# A nanobody against a helix-turn-helix domain

A lysine stands out from a patch of alanines, valines and leucines on this helix-turn-helix domain protein from Acididesulfobacillus acetoxydans. Its long carbon chain blends with those hydrophobic neighbours, while its tip carries a positive charge. The binder is a nanobody (VHH) of 124 residues. Every structure and every change in binding described here is a computational prediction, and none comes from an experiment.

Target sequence: MDSVGQLLAQLREEKGLSQAELAKLVGTTANHICDLERGKPGSIALLAKLAVVLDVPLEEVWLRGNRPEP

Starting design: QVKLEESGGGLVQAGGSLRLSCAASERLSDDYNAAWFRQAPGAEREFVAVILSIDDFTYYADSVKGRFTISRDNAKVTVYLQMNNLKREDTAVYFCAVTRGYIRLRRPSYFDYWGQGTQVTVSS

This is the structural model for those sequences.
């Protein structure tokens, strides 16, 4: 079972980035990245930056994290 | 219908600089993301840089990081690419593109509007 947080962690590791390195790229803290990977919600702004850095559709990341509608 | 026109390309010696401009036919709404891509002869169009509508966040291909800077004006009519310390490998046609979505913004197939391209040639 893949949550948004599990997907983010998987993609980050595939690109060879630590949580701290990813945090630096998007302008946040390593703890914040850790929280996102553990399933806490993220702002649309942060998720958009992560989507660019990790080369994934924001729709896949944002919709899974928010689950507002199909 | 957004129309884009690139300018600022040309012939430059290695180590030199160029500034590319991409003018939109009308002011873009606040939710447009802008990017530069380039294509060398016989190659696929490759990602160079993107600037997001959100926070003006920028991201660069590894090959240009530290040498190129994407920016845009406050009216969001013009997108720029400042290219410093140019190398022969930077020779390509450079395209600007815009889209309102956030679907794979490092992939050219996901951008809605494109310019016709401007040639940059770096001589050795």
């Amino acid at each position: 079972m893949d949550s948004v947080g599990q997907l983010l962690a998987q993609l980050r590791e595939e690109k060879g980035l630590s949580q701290a390195e990813l945090a630096k790229l998007v302008g946040t803290t390593a703890n914040h990245i850790c929280d996102l990977e553990r399933g806490k919600p993220g702002s649309i702004a942060l998720l958009a930056k992560l989507a660019v850095v990790l080369d994934v559709p924001l729709e896949e990341v944002w919709l899974r994290g928010n689950r507002p509608e199909p | 219908q957004v129309k884009l026109e690139e300018s600022g390309g040309g012939l430059v010696q290695a180590g030199g600089s160029l500034r590319l401009s991409c003018a939109a036919s009308e002011r873009l709404s606040d939710d447009y993301n802008a990017a530069w891509f380039r294509q060398a002869p016989g190659a696929e169009r490759e990602f160079v840089a993107v600037i997001l509508s959100i926070d003006d966040f920028t991201y660069y291909a590894d090959s240009v990081k530290g040498r190129f800077t994407i920016s845009r004006d406050n009216a969001k009519v013009t997108v720029y690419l400042q290219m410093n310390n140019l190398k022969r490998e930077d020779t390509a046609v450079y395209f600007c593109a815009v889209t309102r979505g956030y679907i794979r913004l490092r992939r050219p197939s996901y951008f809605d509007y494109w310019g016709q391209g401007t040639q940059v040639t770096v001589s050795s």

Residues are numbered sequentially along each chain, without an antibody numbering scheme. The lysine is the target's K49, and the helical surface around it includes V26, A45, A48, V52 and V53. A neighbouring target loop, D55 to P57, leads into L58. The nanobody meets the helices mainly with CDR2 and the loop with CDR3. Both chains begin with a D55, so ownership matters throughout.

Each trial mutates the running best, at first the starting design, and is compared with it. Mutations are carried forward only when the variant ranks better.

## CDR2 and the helical patch

Trial 1 changes I to W at position 54, and the variant ranks worse. In the starting design, this CDR2 isoleucine rests against the target's A45. With tryptophan there is no reliable pose from which to read new contacts. An alanine leaves its helix backbone close to the surface, and the large, rigid indole may not fit against it.

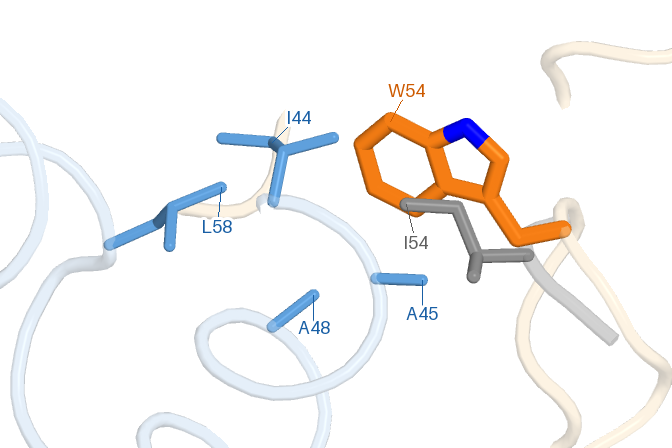
I to W at position 54 near the target's I44, A45, A48 and L58, with the old side chain gray, the new one orange and target residues blue. These views use one predicted model apiece and draw its polar contacts as dashes; a bond that most other predictions lack is treated as absent in the text.

Trial 2 combines L to K at position 52 with I to Y at position 54. Computed binding goes down sharply. The binder's L52 lies against the target's K49 and V52, and the variant cannot be placed with confidence. A lysine facing K49 could bring repulsion, and tyrosine could crowd A45, but their effects cannot be separated.

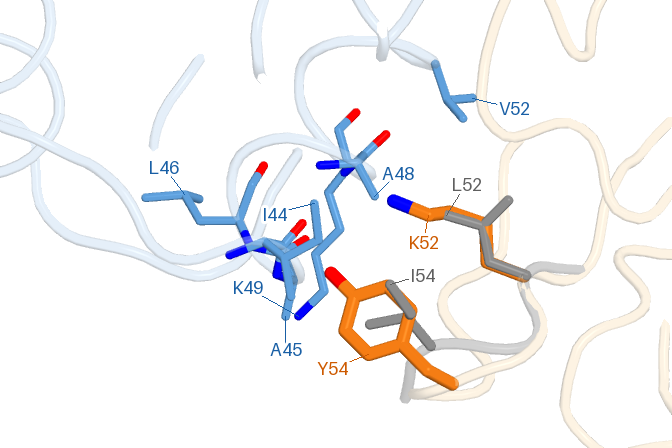
L to K at position 52 and I to Y at position 54, laid onto the earlier pose beside the target's A45, A48, K49 and V52.

In trial 3, F to L at position 57 comes with R to Y at position 107, and the pair scores far below the running best. The binder's F57 spans the target's V26, K49 and V53, while R107 in CDR3 forms a salt bridge with the target's D55. The new pose is uncertain. Leucine offers less surface than a ring and tyrosine has no positive charge, so either could contribute.

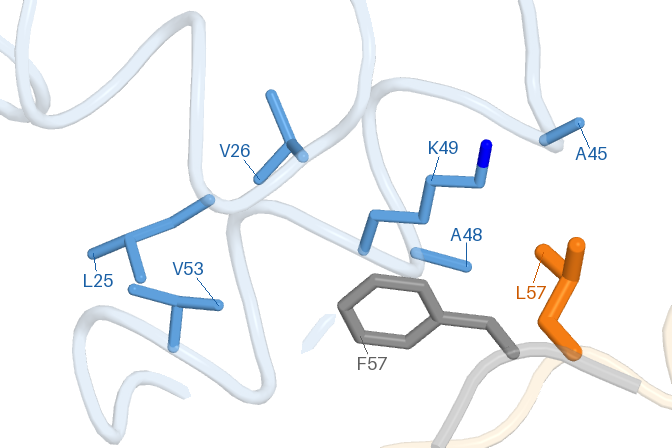
F to L at position 57, with the target's L25, V26, K49 and V53.

## CDR3 along the target loop, and its CDR2 neighbours

Trial 4 changes Y to W at position 102, and computed binding goes up. Both aromatic residues lie against the target's A48 and L58, and both make a backbone-to-backbone hydrogen bond with L58. Since the partners stay the same, the gain plausibly comes from the larger indole covering them more fully. W102 joins the running best.

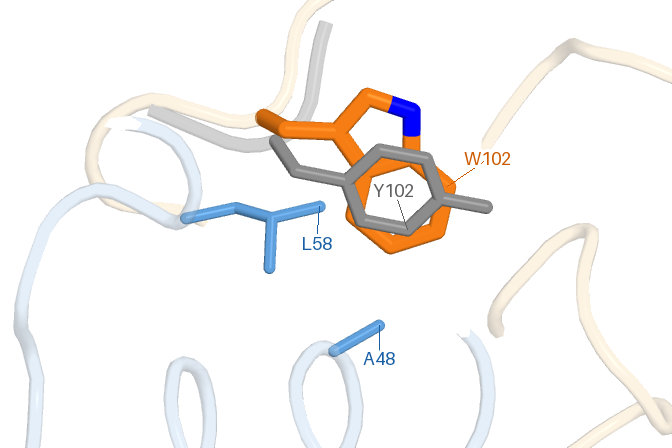
Y to W at position 102, beside the target's A48 and L58.

Trial 5 pairs D to E at position 55 with I to G at position 103, and the variant ranks better. The binder's E55 keeps the salt bridge to the target's K49, though not the aspartate's close packing against it. I103 leans on the target's P57, whereas G103 only grazes V56, P57 and L58. Glutamate's longer reach may suit the ion pair, or glycine may let CDR3 settle more comfortably. Neither can claim the credit alone, and both are carried forward.

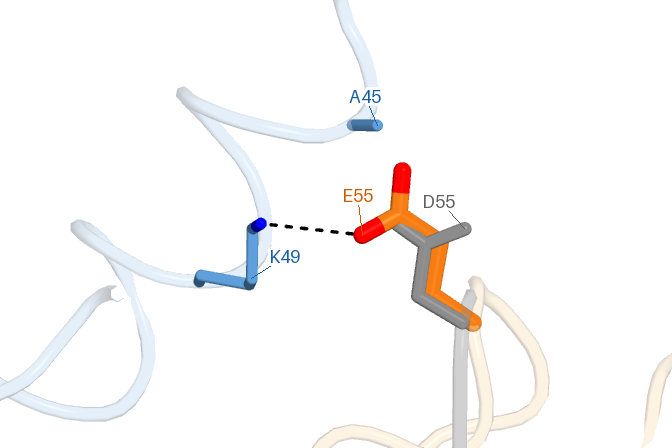
D to E at position 55, near the target's A45 and K49.

Trial 6 makes I to L at position 54 and R to N at position 104, and it scores below the running best. Leucine only brushes the target's I44, A45 and A48, giving up isoleucine's firmer contact with A45. N104 keeps the arginine's contacts with the target's V56 and P57 and adds hydrogen bonds to its D55, including the backbone. Nearby contacts also rearrange. Extra hydrogen bonds do not guarantee a gain, and looser packing at position 54 may outweigh them.

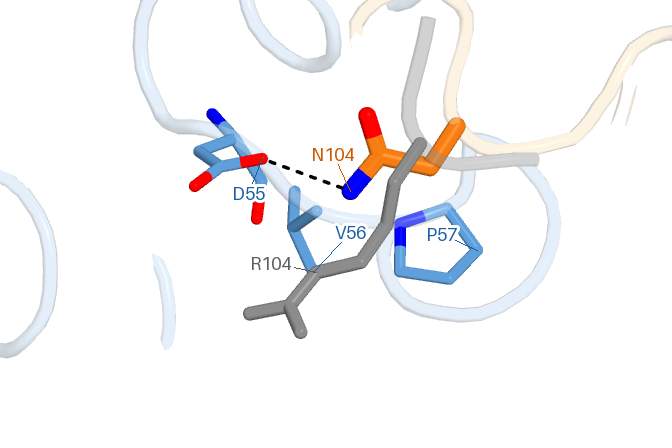
R to N at position 104, with the target's D55, V56 and P57.

## CDR1 and the flanks of the site

With D to S at position 30 in trial 7, computed binding stays about level. This CDR1 position has no lasting contact with the target as either residue, which probably explains why losing its charge matters little. The running best keeps D30.

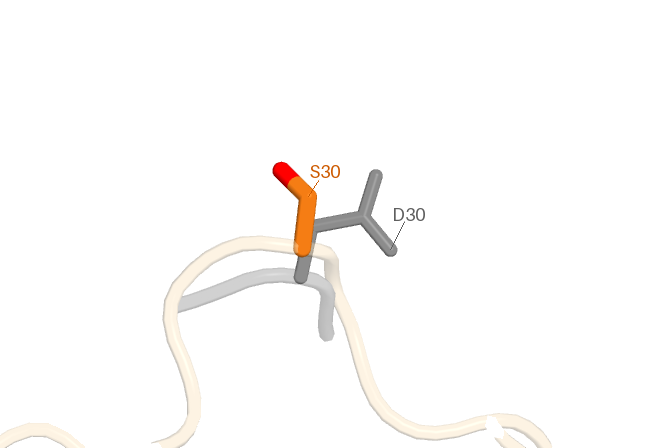
D to S at position 30, with no target residue close enough to be drawn.

Trial 8 joins R to N at position 104 to R to W at position 106, and the result ranks far worse. In the running best, R104 lies along the target's V56 and P57, and R106 touches the target's D55 while sitting near the like charge of K15. The variant has no dependable pose. Asparagine is compatible with a pose in trial 6, which casts suspicion on the bulky tryptophan without isolating it.

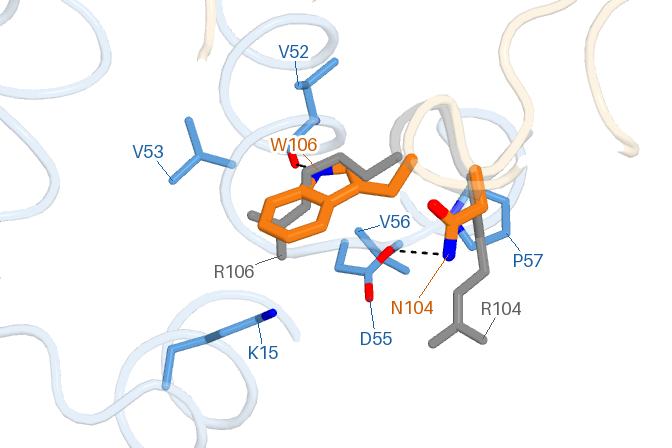
R to N at position 104 and R to W at position 106, near the target's K15, V52, V53, D55, V56 and P57.

Trial 9 introduces L to V at position 52 and I to K at position 54. Computed binding goes down by a wide margin. The shorter valine loses the target's K49 and hardly reaches its V52, while K54 finds no stable partner in place of A45. The binder's E55 also loses its salt bridge and W102 its backbone hydrogen bond, despite a few new contacts elsewhere. These two hydrophobic CDR2 positions appear to help seat both loops.

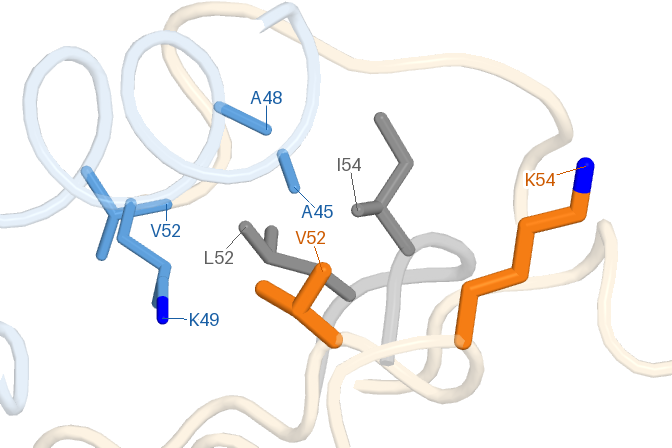
L to V at position 52 and I to K at position 54, facing the target's A45, A48, K49 and V52.

Trial 10 changes R to A at position 104, and the variant ranks about the same. Alanine retains the contact with the target's P57 but loses V56. Among other small adjustments, the binder's R107 gains a hydrogen bond to the backbone of the target's D55. The long arginine side chain seems dispensable in this setting, although it stays in the running best.

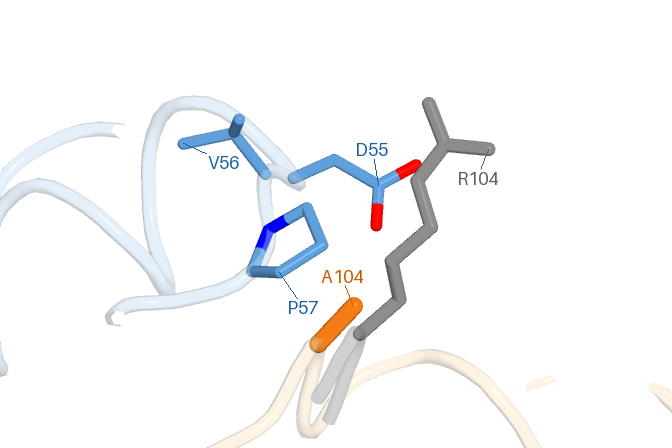
R to A at position 104, beside the target's D55, V56 and P57.

## The aromatic positions

In trial 11, W to V at position 102 scores below the running best. Valine still touches the target's L58, but both the contact with A48 and the backbone hydrogen bond to L58 disappear. This suggests that a large side chain does two jobs here, covering hydrophobic surface and holding the backbone where it can pair with the target.

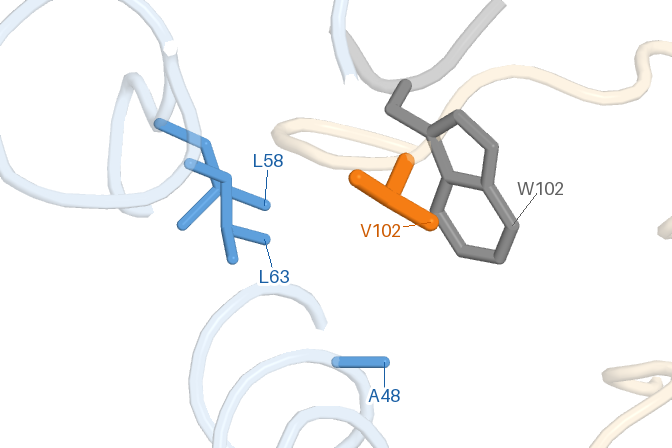
W to V at position 102, with the target's A48, L58 and L63.

Trial 12 combines Y to F at position 59 with R to G at position 104, and computed binding goes down. F59 rests on the target's V52 and V53 just as tyrosine does, while G104 makes only glancing contact with V56 and P57. The pose shifts: the binder's L52 gains the target's A48, but F57 leaves L25 and W102 loses its backbone hydrogen bond. Either the missing hydroxyl or a more flexible CDR3 could be responsible.

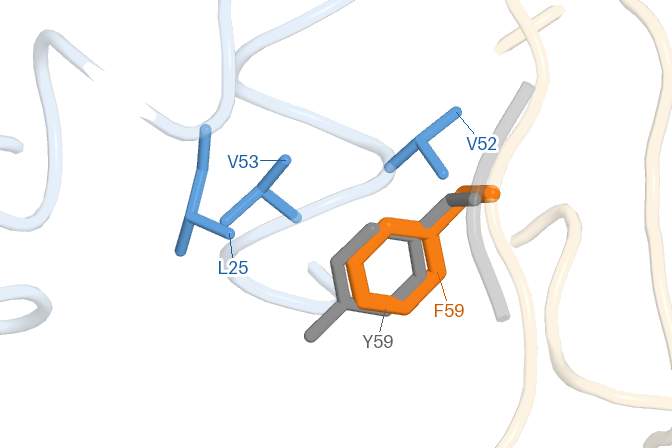
Y to F at position 59, near the target's L25, V52 and V53.

Trial 13 brings F to V at position 57 together with R to S at position 106, and it ranks far worse. F57 in the running best covers the target's L25, V26, K49 and V53, and R106 lies against the target's D55. No trustworthy pose emerges for the variant. As in trial 3, losing the ring at position 57 is a plausible cause, though again a second mutation clouds the reading.

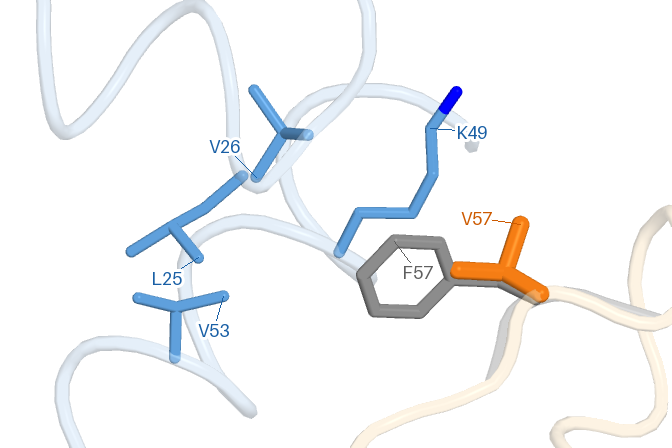
F to V at position 57, laid onto the earlier pose with the target's L25, V26, K49 and V53.

Trial 14 makes Y to Q at position 59 and R to E at position 104. The variant scores far below the running best. Its placement is too uncertain to show what becomes of the old contacts, Y59 with the target's V52 and V53, and R104 with V56 and P57. Polar glutamine is probably a poor cover for two valines, and glutamate may be repelled by the target's nearby D55.

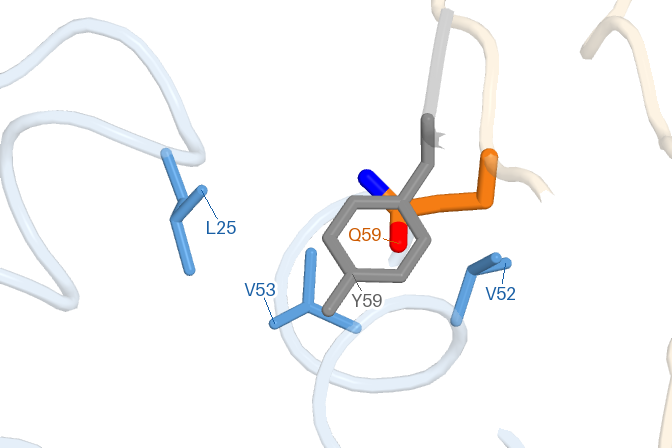
Y to Q at position 59, beside the target's L25, V52 and V53.

## The charged rim and the residues beside it

Trial 15 pairs R to I at position 106 with F to Y at position 111, and computed binding goes up. Isoleucine keeps the contact with the target's D55 and removes the positive charge near K15. The binder's R104 now also lies against that aspartate and forms a salt bridge with it. Position 111 has no persistent target contact before or after. Relief of repulsion and the new ion pair are plausible explanations, but an indirect effect of Y111 cannot be excluded. Both mutations enter the running best.

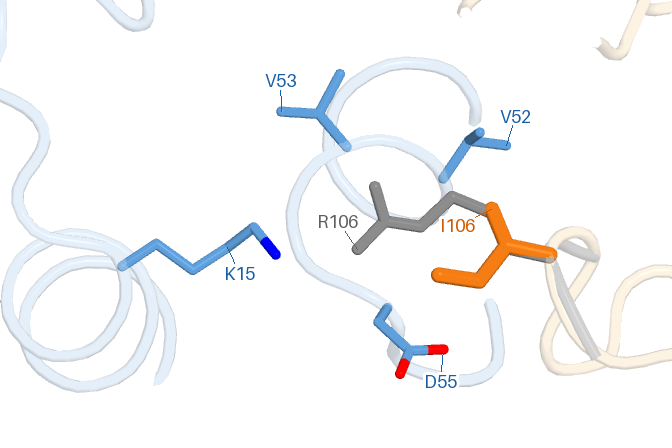
R to I at position 106, with the target's K15, V52, V53 and D55.

In trial 16, F to W at position 57 and W to F at position 102 leave computed binding roughly unchanged. W57 keeps the phenylalanine's partners, adds the target's V52 and forms a hydrogen bond to the backbone of L25. F102 keeps the target's A48 but loses L58, along with the backbone hydrogen bond. A gain at one position may offset a loss at the other. Neither mutation is carried forward.

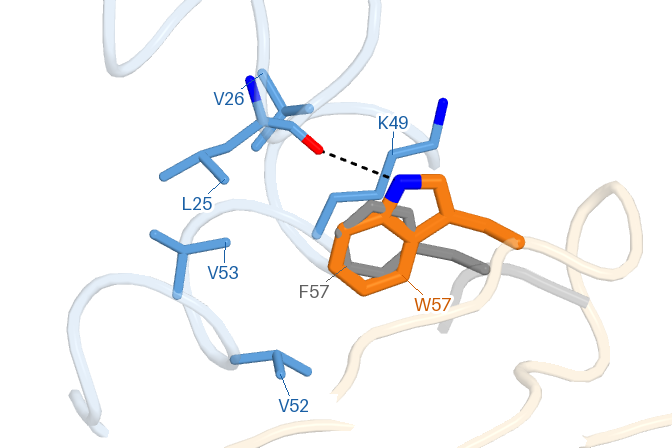
F to W at position 57, among the target's L25, V26, K49, V52 and V53.

Trial 17 changes E to F at position 55, and the design ranks worse. The binder trades its salt bridge with the target's K49 for a hydrophobic contact with A45. Because this mutation comes alone, it is good evidence that the predictions value a charge partner for the lysine above extra nonpolar surface here.

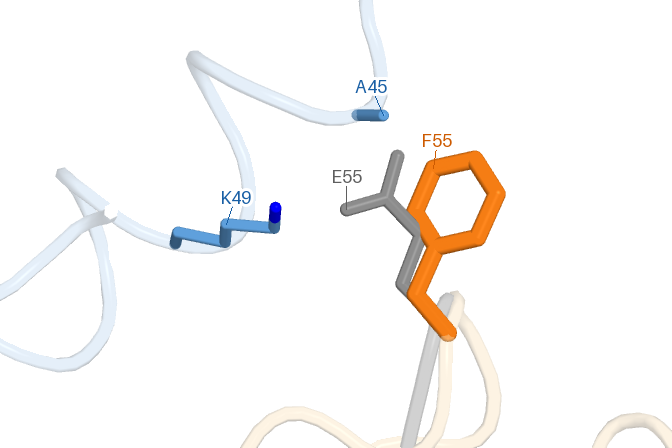
E to F at position 55, near the target's A45 and K49.

With G to F at position 103 and I to V at position 106, trial 18 scores below the running best. The phenylalanine only skims the target's P57 and E59, so its bulk adds little to glycine's light contact. Valine touches the target's D55 as isoleucine does, and R104 gains a hydrogen bond to that residue's backbone. The contacts do not clearly explain the drop.

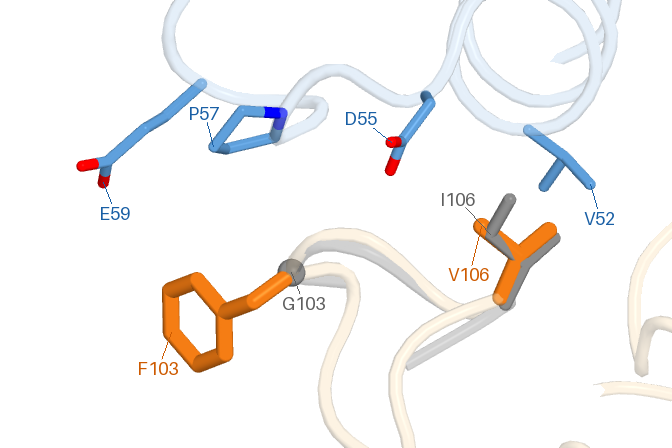
G to F at position 103 and I to V at position 106, with the target's V52, D55, P57 and E59.

Trial 19 combines Y to L at position 59 with G to W at position 103. Computed binding goes down steeply. Leucine still meets the target's V52 and V53, and tryptophan now rests on P57, so the contacts alone do not account for the loss. Leucine may cover the valines less well than a ring, or position 103 may need glycine's backbone freedom.

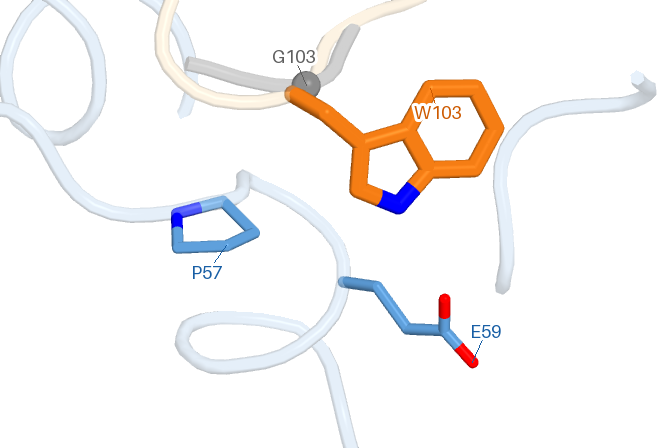
G to W at position 103, beside the target's P57 and E59.

## The interface as a whole

The overall best is the design from trial 15, which ranks far better than the start and has a confidently predicted interface. It carries Y to W at position 102, D to E at position 55, I to G at position 103, R to I at position 106 and F to Y at position 111.

Final design: QVKLEESGGGLVQAGGSLRLSCAASERLSDDYNAAWFRQAPGAEREFVAVILSIEDFTYYADSVKGRFTISRDNAKVTVYLQMNNLKREDTAVYFCAVTRGWGRLIRPSYYDYWGQGTQVTVSS

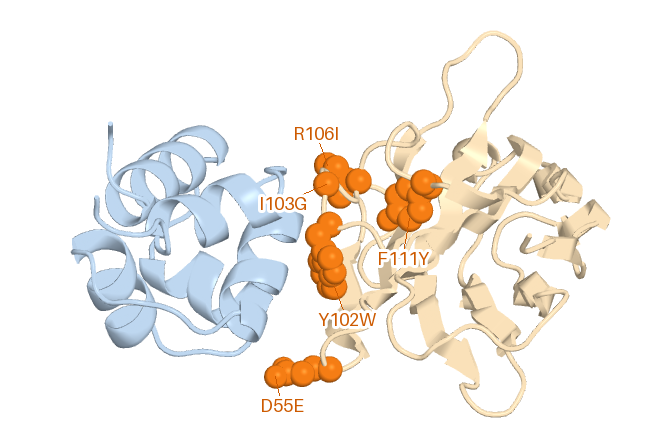
The final complex, with the target pale blue, the binder pale orange and the side chains that differ from the start as orange spheres.

On the target's helices, the predictions favor hydrophobic cover with a well-placed negative charge. The binder's L52 and I54 meet the target's V52 and A45, aromatic rings at positions 57 and 59 cover the patch from L25 to V53, and an acidic residue at position 55 pairs with K49. Position 102 does best with tryptophan, which spans the target's A48 and L58 while its backbone bonds to L58.

Along the target's loop, they favor glycine at binder position 103 and isoleucine at position 106, near the target's K15, although each arrives with another mutation. L105 adds cover on the target's V52. R104 and R107 both pair with the target's D55, though alanine serves about as well at position 104 before that second salt bridge forms.

The predictions disfavor a large ring at position 54, a small side chain at position 102 and loss of the acid at position 55. On the weaker evidence of paired mutations, they also argue against lysine at position 52 or 54, nonaromatic residues at position 57 or 59, bulk at position 103 and a negative charge beside the target's D55.